Student: The target is a bacterial thioredoxin-dependent peroxiredoxin, an enzyme of the family that breaks down peroxides. The binder is a nanobody. Here are the two starting sequences.
Target: MKNPLLILAGVLGLSVAQAEPLKVGDPAPVVTAVDQNGNEVDLAKIYADGTTLVYFYPKADTPGCTAQACSLRDAYTELTDAGVTVIGVSMDSVGSQKAFAEKYKLPFILIADPDGKLADAFGVPHKLGFASRQAYLIRDGKIVWLDYKASTKQQAQDALAALKALGE
Starting nanobody: EVQLAESGGGLVEPGGSLRLSCAASGRSISTLSLGWGRQAPGKQRELVATIDKDGQTYYVDSVKGRFTISRDNAKNTVYLQMNSLKPEDTAVYYCNAIELTLEGELTRSWGQGTQVTVSS

A model of the two together, with the target as the first chain:
Amino acid sequence: MKNPLLILAGVLGLSVAQAEPLKVGDPAPVVTAVDQNGNEVDLAKIYADGTTLVYFYPKADTPGCTAQACSLRDAYTELTDAGVTVIGVSMDSVGSQKAFAEKYKLPFILIADPDGKLADAFGVPHKLGFASRQAYLIRDGKIVWLDYKASTKQQAQDALAALKALGE
Amino acid sequence: EVQLAESGGGLVEPGGSLRLSCAASGRSISTLSLGWGRQAPGKQRELVATIDKDGQTYYVDSVKGRFTISRDNAKNTVYLQMNSLKPEDTAVYYCNAIELTLEGELTRSWGQGTQVTVSS
Repeated sequence: MKNPLLILAGVLGLSVAQAEPLKVGDPAPVVTAVDQNGNEVDLAKIYADGTTLVYFYPKADTPGCTAQACSLRDAYTELTDAGVTVIGVSMDSVGSQKAFAEKYKLPFILIADPDGKLADAFGVPHKLGFASRQAYLIRDGKIVWLDYKASTKQQAQDALAALKALGE
Repeated sequence: EVQLAESGGGLVEPGGSLRLSCAASGRSISTLSLGWGRQAPGKQRELVATIDKDGQTYYVDSVKGRFTISRDNAKNTVYLQMNSLKPEDTAVYYCNAIELTLEGELTRSWGQGTQVTVSS
């Protein structure tokens, strides 16, 4: 884990740096997490067992978030053949994530993060229940690729291109 | 396009209560997230509360426990119940409708506002 932490607080010209956004090479955060079925997700094991795509979206069952999830669903065989586990995260409830997954037949994990604890651990900005759209590829418990402004319709293409660049 | 009209503002003593209403027209609110913002004199507009289409609510720390956002989709109306009002709550209160576009952008449509004044 790299630890250059610079906390910025205050007035003009003097600041205590906050924790920096996660970078390639940083450990992928683990917090207590539950999926759309209320089952606990062992993030540490998933991160260690292969390549994981963790993506954040603002609100389930909205146009952009649906396009992003459907991009990943439509490419799911190619992603799983490449050894990728897909995890979606938003501040929606377990019930809302379940409804979203059922409505669009999403074959992957949707984490309910209503308190924003997983978003906070990743340094993903959120405001009044809307998380920023970001994506992370994780291998051996470490971030190997990230996108602070993730695509909607192109999310699967972006992830697959990143895997190719990484030698997958 | 959604149009929003706030009502229910007024003058109230510290510790008092008001209920704001926001009537929406042009579109059903049933698929939208709704919120309230406020702008005190000489200050920037700040967001206050959000309610999503499933009824889950979020508040800024300064109003948690005092304000309650709610929605009535049948009346196409969103509400803000404001209790334990403080002089610092004095502001114009604006209803807003929140959309996430196909391109992933969060956009807000705002109403014209209703004045809330908390003073002795």
Where does the nanobody sit?

Tutor: On the target, the modelled site takes in the loop from P58 to T62, the helix start at P63 and G64, M91 and D92 with nearby S96, the K127 to F130 stretch, and T152. The nanobody, numbered straight along its chain, reaches it mainly with CDR2 (T50, D52, K53, D54, Q56, Y58) and CDR3 (I98, L100, T101, L102, L106). Every structure and every binding effect here is a computer prediction; none has been tested at the bench.

Student: Start with CDR2. The binder's Y58 packs against the target's M91, L128 and G129, and its side chain hydrogen-bonds to the backbone of M91. What happens with Y58L?

Tutor: Computed binding goes down sharply, so the starting design remains the current lead. The model finds no placement for this mutant that it trusts. Leucine is greasy, but it has neither an aromatic ring nor a group that can hydrogen-bond. Either loss could matter, and this mutant alone can't separate them.

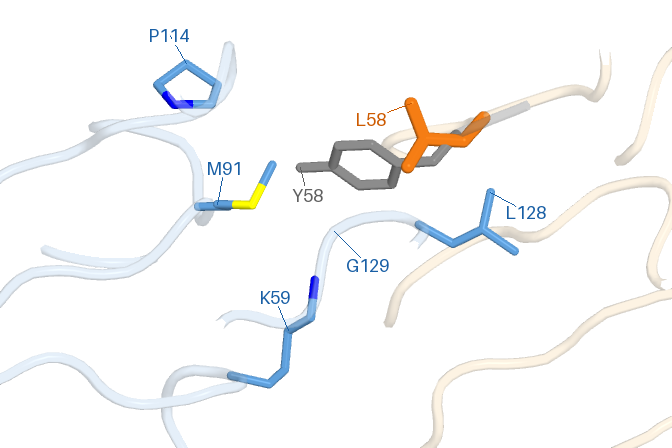
Close-up of Y58L, with the old side chain in gray, the new one in orange and the target's K59, M91, P114, L128 and G129 in blue. Dashes in these pictures mark polar contacts in a single prediction; the discussion ignores those that don't recur across predictions.

Student: In CDR3, the binder's L106 packs against the target's F130. How does L106P do?

Tutor: It is predicted to be strongly deleterious, and the lead is unchanged. Again there is no reliable pose, so no new contacts can be read. Proline stiffens the backbone, and that probably suits this loop badly.

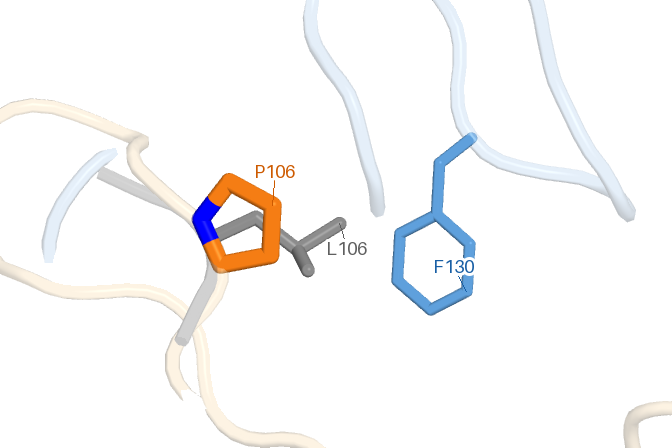
Close-up of L106P beside the target's F130.

Student: I98, also in CDR3, packs on the same target residue, F130. What about I98H?

Tutor: A large drop in computed binding, with no dependable placement; the lead stays. Histidine is polar where isoleucine is greasy, which is likely a poor match for an aromatic neighbour like F130.

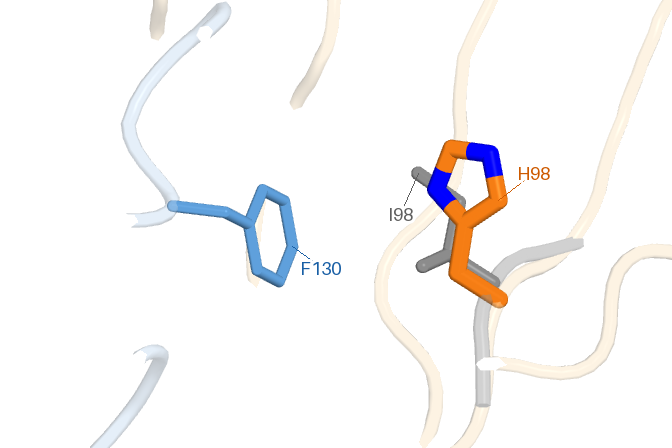
Close-up of I98H, laid onto the earlier design's pose, with the target's F130.

Student: The binder's T101 pairs with the target's G64 through a hydrogen bond between the two backbones. Does T101N change anything?

Tutor: Yes, a great deal: the mutant is predicted to be far worse, its pose is unresolved, and it is not carried forward. The contacts don't explain this. The bond uses T101's backbone, which asparagine also has, so the cause stays open.

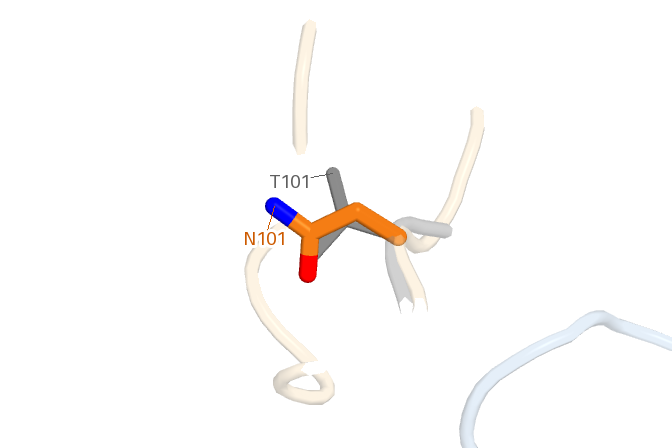
Close-up of T101N, where no target residue lies close enough to be drawn.

Student: Next, a double mutant: Y58F with R108Y. Y58 has the contacts we described, while R108, late in CDR3, has no steady contact with the target.

Tutor: This pair is predicted to be beneficial, and it becomes the current lead. F58 keeps the packing on the target's M91, L128 and G129 but gives up the hydrogen bond to M91. Y108 still makes no steady contact. Elsewhere, the binder's T50 now packs on L128 and bonds to its backbone, while the backbone bonds from T101 to G64 and from L102 to T152 disappear. Phenylalanine retains the aromatic ring, which may be why the hydroxyl can be spared. Since the two mutations arrive together, neither can claim the gain.

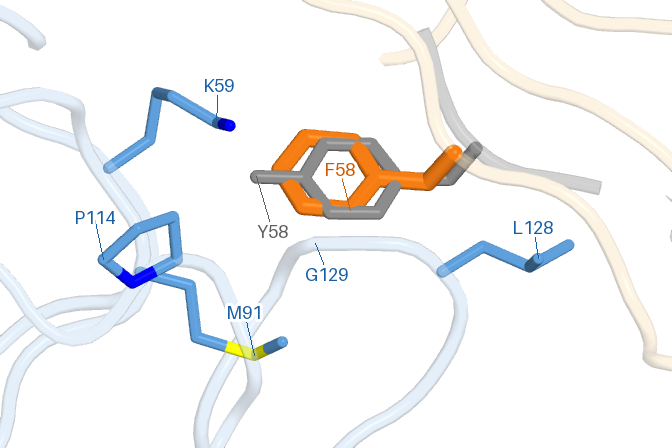
Close-up of Y58F with the target's K59, M91, P114, L128 and G129.

Student: Position 58 again, then. F58 now packs on the target's M91, L128 and G129. What does F58T do?

Tutor: Computed binding falls steeply, and the lead holds. T58 has no steady contact with the target, and the whole pose shifts. T50 loses its contacts with L128, and D52 no longer packs on the target's K59; new packing by L106 on K127 and by Y108 on L128 doesn't make up for it. Threonine is probably too small and too polar to fill the space of a phenyl ring.

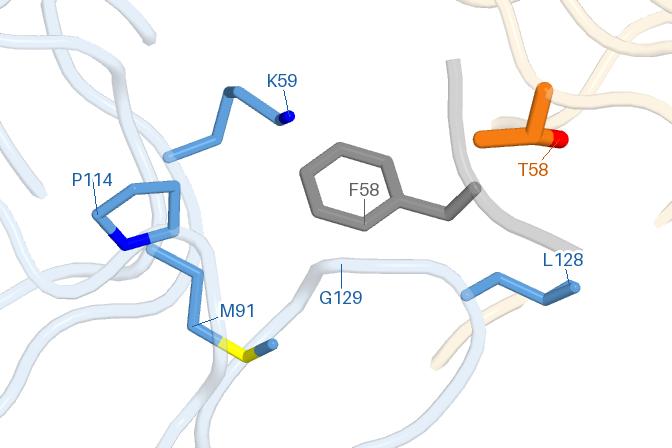
Close-up of F58T with the target's K59, M91, P114, L128 and G129.

Student: Back to L106, which packs on the target's F130. What about L106I, a change of shape but not of greasiness?

Tutor: It is predicted to be beneficial, so L106I joins the lead. Oddly, I106 itself only grazes F130. The gains are elsewhere: the backbone bonds from T101 to G64 and from L102 to T152 return, and L100 packs on the target's K59. Those restored bonds may account for the improvement, though the contacts don't show how isoleucine brings them back.

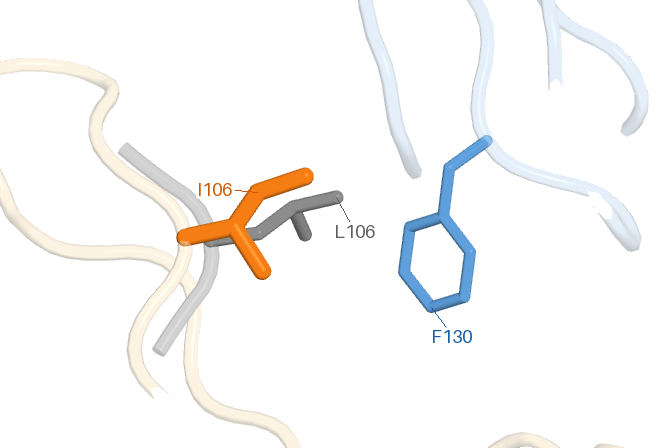
Close-up of L106I beside the target's F130.

Student: F58 is still packed on the target's M91, L128 and G129. Could another greasy residue serve, as in F58I?

Tutor: Not according to the model: the mutant is predicted to be far worse, and F58 stays. I58 has only slight contact with L128 and G129, and the pose moves. T50's bond to L128, D52's packing on K59 and V60's packing on L128 all vanish, while I106 gains F130 and Y108 gains L128. Greasiness alone seems insufficient here; a flat aromatic ring looks like the common feature of the residues that work.

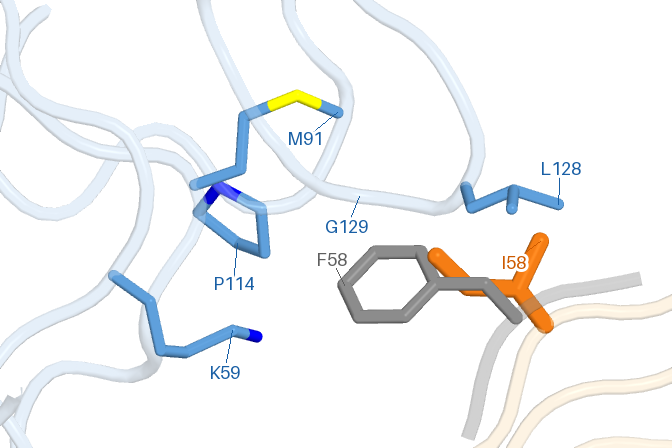
Close-up of F58I with the target's K59, M91, P114, L128 and G129.

Student: I98 still packs on the target's F130. What if it is trimmed slightly, with I98V?

Tutor: Even that is predicted to be strongly deleterious. No trustworthy pose emerges, and the lead is kept. Valine is greasy too but smaller, so it may fill the space beside F130 less well. Still, the contacts don't explain so big a fall from so small a change.

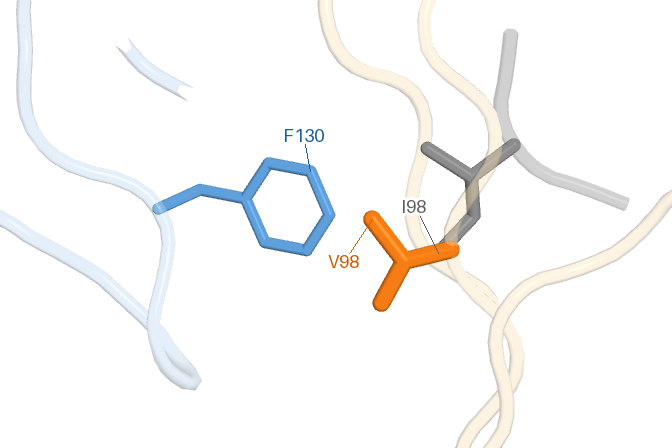
Close-up of I98V beside the target's F130.

Student: In CDR2, the side chain of D54 hydrogen-bonds to the target's S96. How does D54E fare?

Tutor: It is predicted to be about neutral, so the lead keeps D54. E54 hardly reaches S96, but the binder's K53 gains a salt bridge with the target's D61 and a bond to its backbone. I106 now packs on F130, while S33 in CDR1 lets go of it. These gains and losses may roughly cancel.

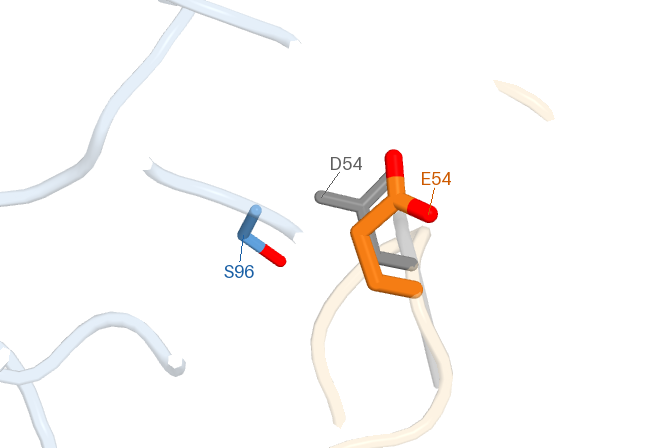
Close-up of D54E beside the target's S96.

Student: L100, in CDR3, packs on the target's P58, K59, T62 and F130. What does L100D do, putting a charge in place of a greasy side chain?

Tutor: Computed binding goes up, and the mutation enters the lead. D100 forms a salt bridge with the target's R133, hydrogen-bonds to T62 and to the backbone of C65, packs on T62 and G64, and pairs backbone to backbone with G64. K53 also gains a salt bridge with D61, and I106 packs on P58. The likeliest reason is charge: a negative side chain finds a positive partner in R133, and the polar contacts outweigh the greasy ones lost.

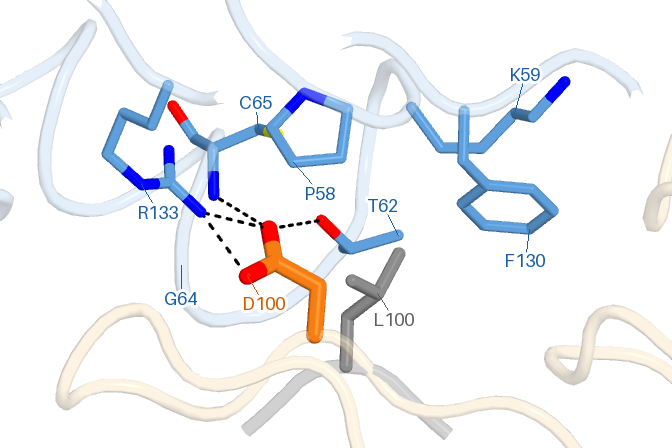
Close-up of L100D with the target's P58, K59, T62, G64, C65, F130 and R133.

Student: D54 still bonds to the target's S96. What about D54H?

Tutor: Neutral again, by prediction, and the lead is unaltered. H54 packs on S96 instead of bonding to it, and K53 comes near the target's K103, a like charge. The contact with S96 probably contributes little, since its form can change without much effect.

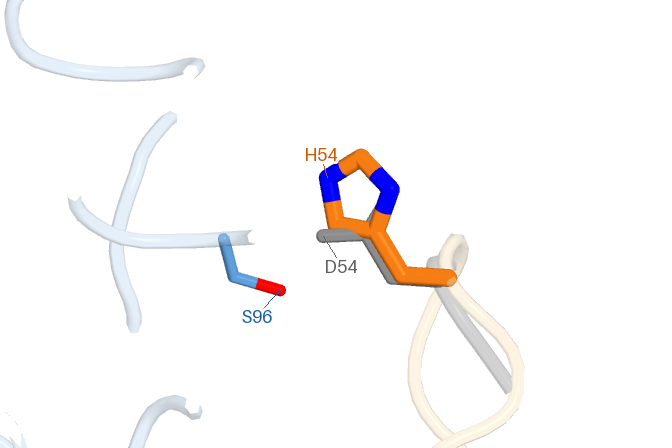
Close-up of D54H beside the target's S96.

Student: Next door to F58, the binder's Y59 just brushes the target's L128. What happens with Y59N?

Tutor: Computed binding is essentially unchanged, and Y59 remains in the lead. N59 brushes L128 in the same way. A side chain with so little contact probably has little to lose.

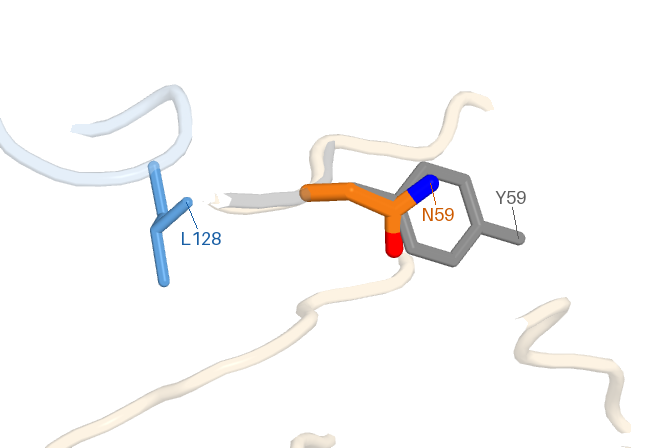
Close-up of Y59N beside the target's L128.

Student: G104, in CDR3, lies at the edge of the target's R133 and T152. Does G104V help by adding bulk?

Tutor: It is predicted to be deleterious, and the lead keeps its glycine. Yet the mutant gains contacts: V104 packs on the target's K149 and its backbone bonds to R133, T50 and I106 pack on F130, and L102 packs on K153. The contacts therefore don't explain the loss. Glycine is unusually flexible, and losing that freedom may carry a cost.

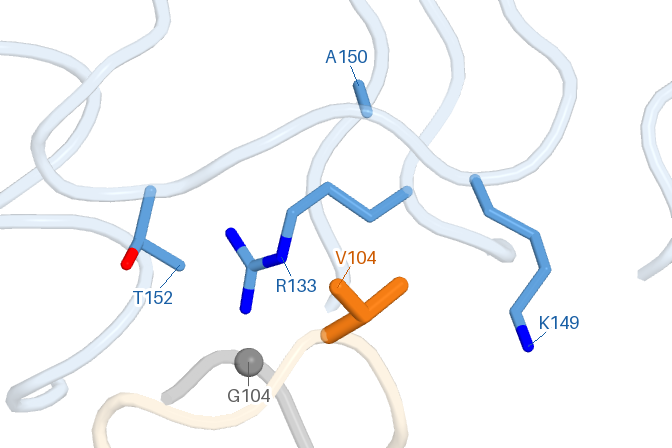
Close-up of G104V with the target's R133, K149, A150 and T152.

Student: Another double mutant: L102V with I106L. L102 packs on the target's P63 and its backbone bonds to T152; I106 packs on P58.

Tutor: Together they are predicted to be neutral, so the lead stands. V102 keeps the backbone bond to T152 but packs on K153 rather than P63. L106 packs on F130 rather than P58, as does T50. One contact seems to be traded for another, and the pair can't show what either mutation does alone.

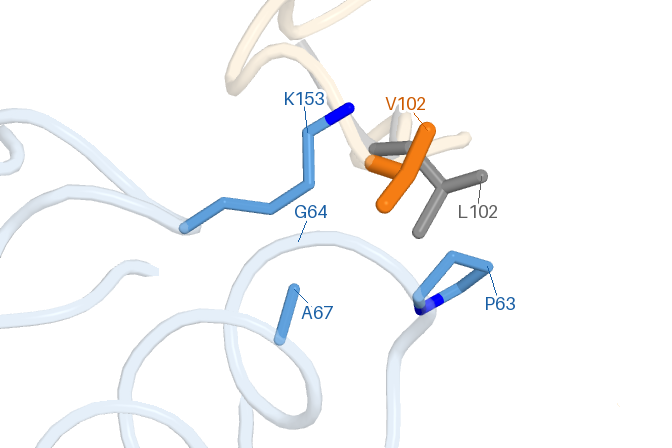
Close-up of L102V with the target's P63, G64, A67 and K153.

Student: Which design comes out best overall?

Tutor: The one carrying Y58F, R108Y, L106I and L100D, with computed binding far above the starting design's.
Best design: EVQLAESGGGLVEPGGSLRLSCAASGRSISTLSLGWGRQAPGKQRELVATIDKDGQTFYVDSVKGRFTISRDNAKNTVYLQMNSLKPEDTAVYYCNAIEDTLEGEITYSWGQGTQVTVSS

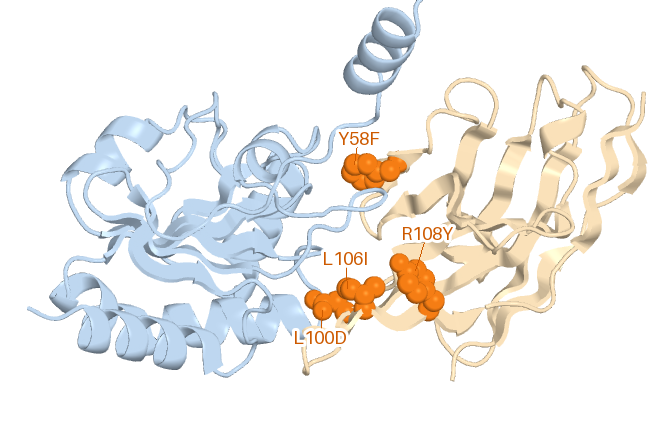
The whole final complex, target in pale blue and binder in pale orange, with the side chains that differ from the start as orange spheres.

Student: So what does this target want from a binder?

Tutor: The predictions favor an aromatic residue at 58, against the target's M91, L128 and G129. Tyrosine and phenylalanine both give confident poses, while leucine, isoleucine and threonine all fail. Whether phenylalanine beats tyrosine is unsettled, because R108Y came with it. At 98, they favor keeping isoleucine against F130, since both histidine and valine fail.

At 100, they favor aspartate over leucine, with R133 and T62 as its partners. At 106, isoleucine does better than leucine when changed alone, and proline is one to avoid; the later return to leucine is neutral, but only alongside L102V.

Student: And the remaining positions?

Tutor: Keep T101 and G104, though only one replacement was tried at each and neither loss is explained. Positions 54 and 59 look tolerant, so they offer room for change but little expected gain. Two charge pairs also appear in the final model, the binder's D52 with the target's K59 and its K53 with D61. They suit the local charges, but no mutation tests them directly. Above all, the predictions warn against judging a mutation by its number of contacts: G104V gains several and still falls.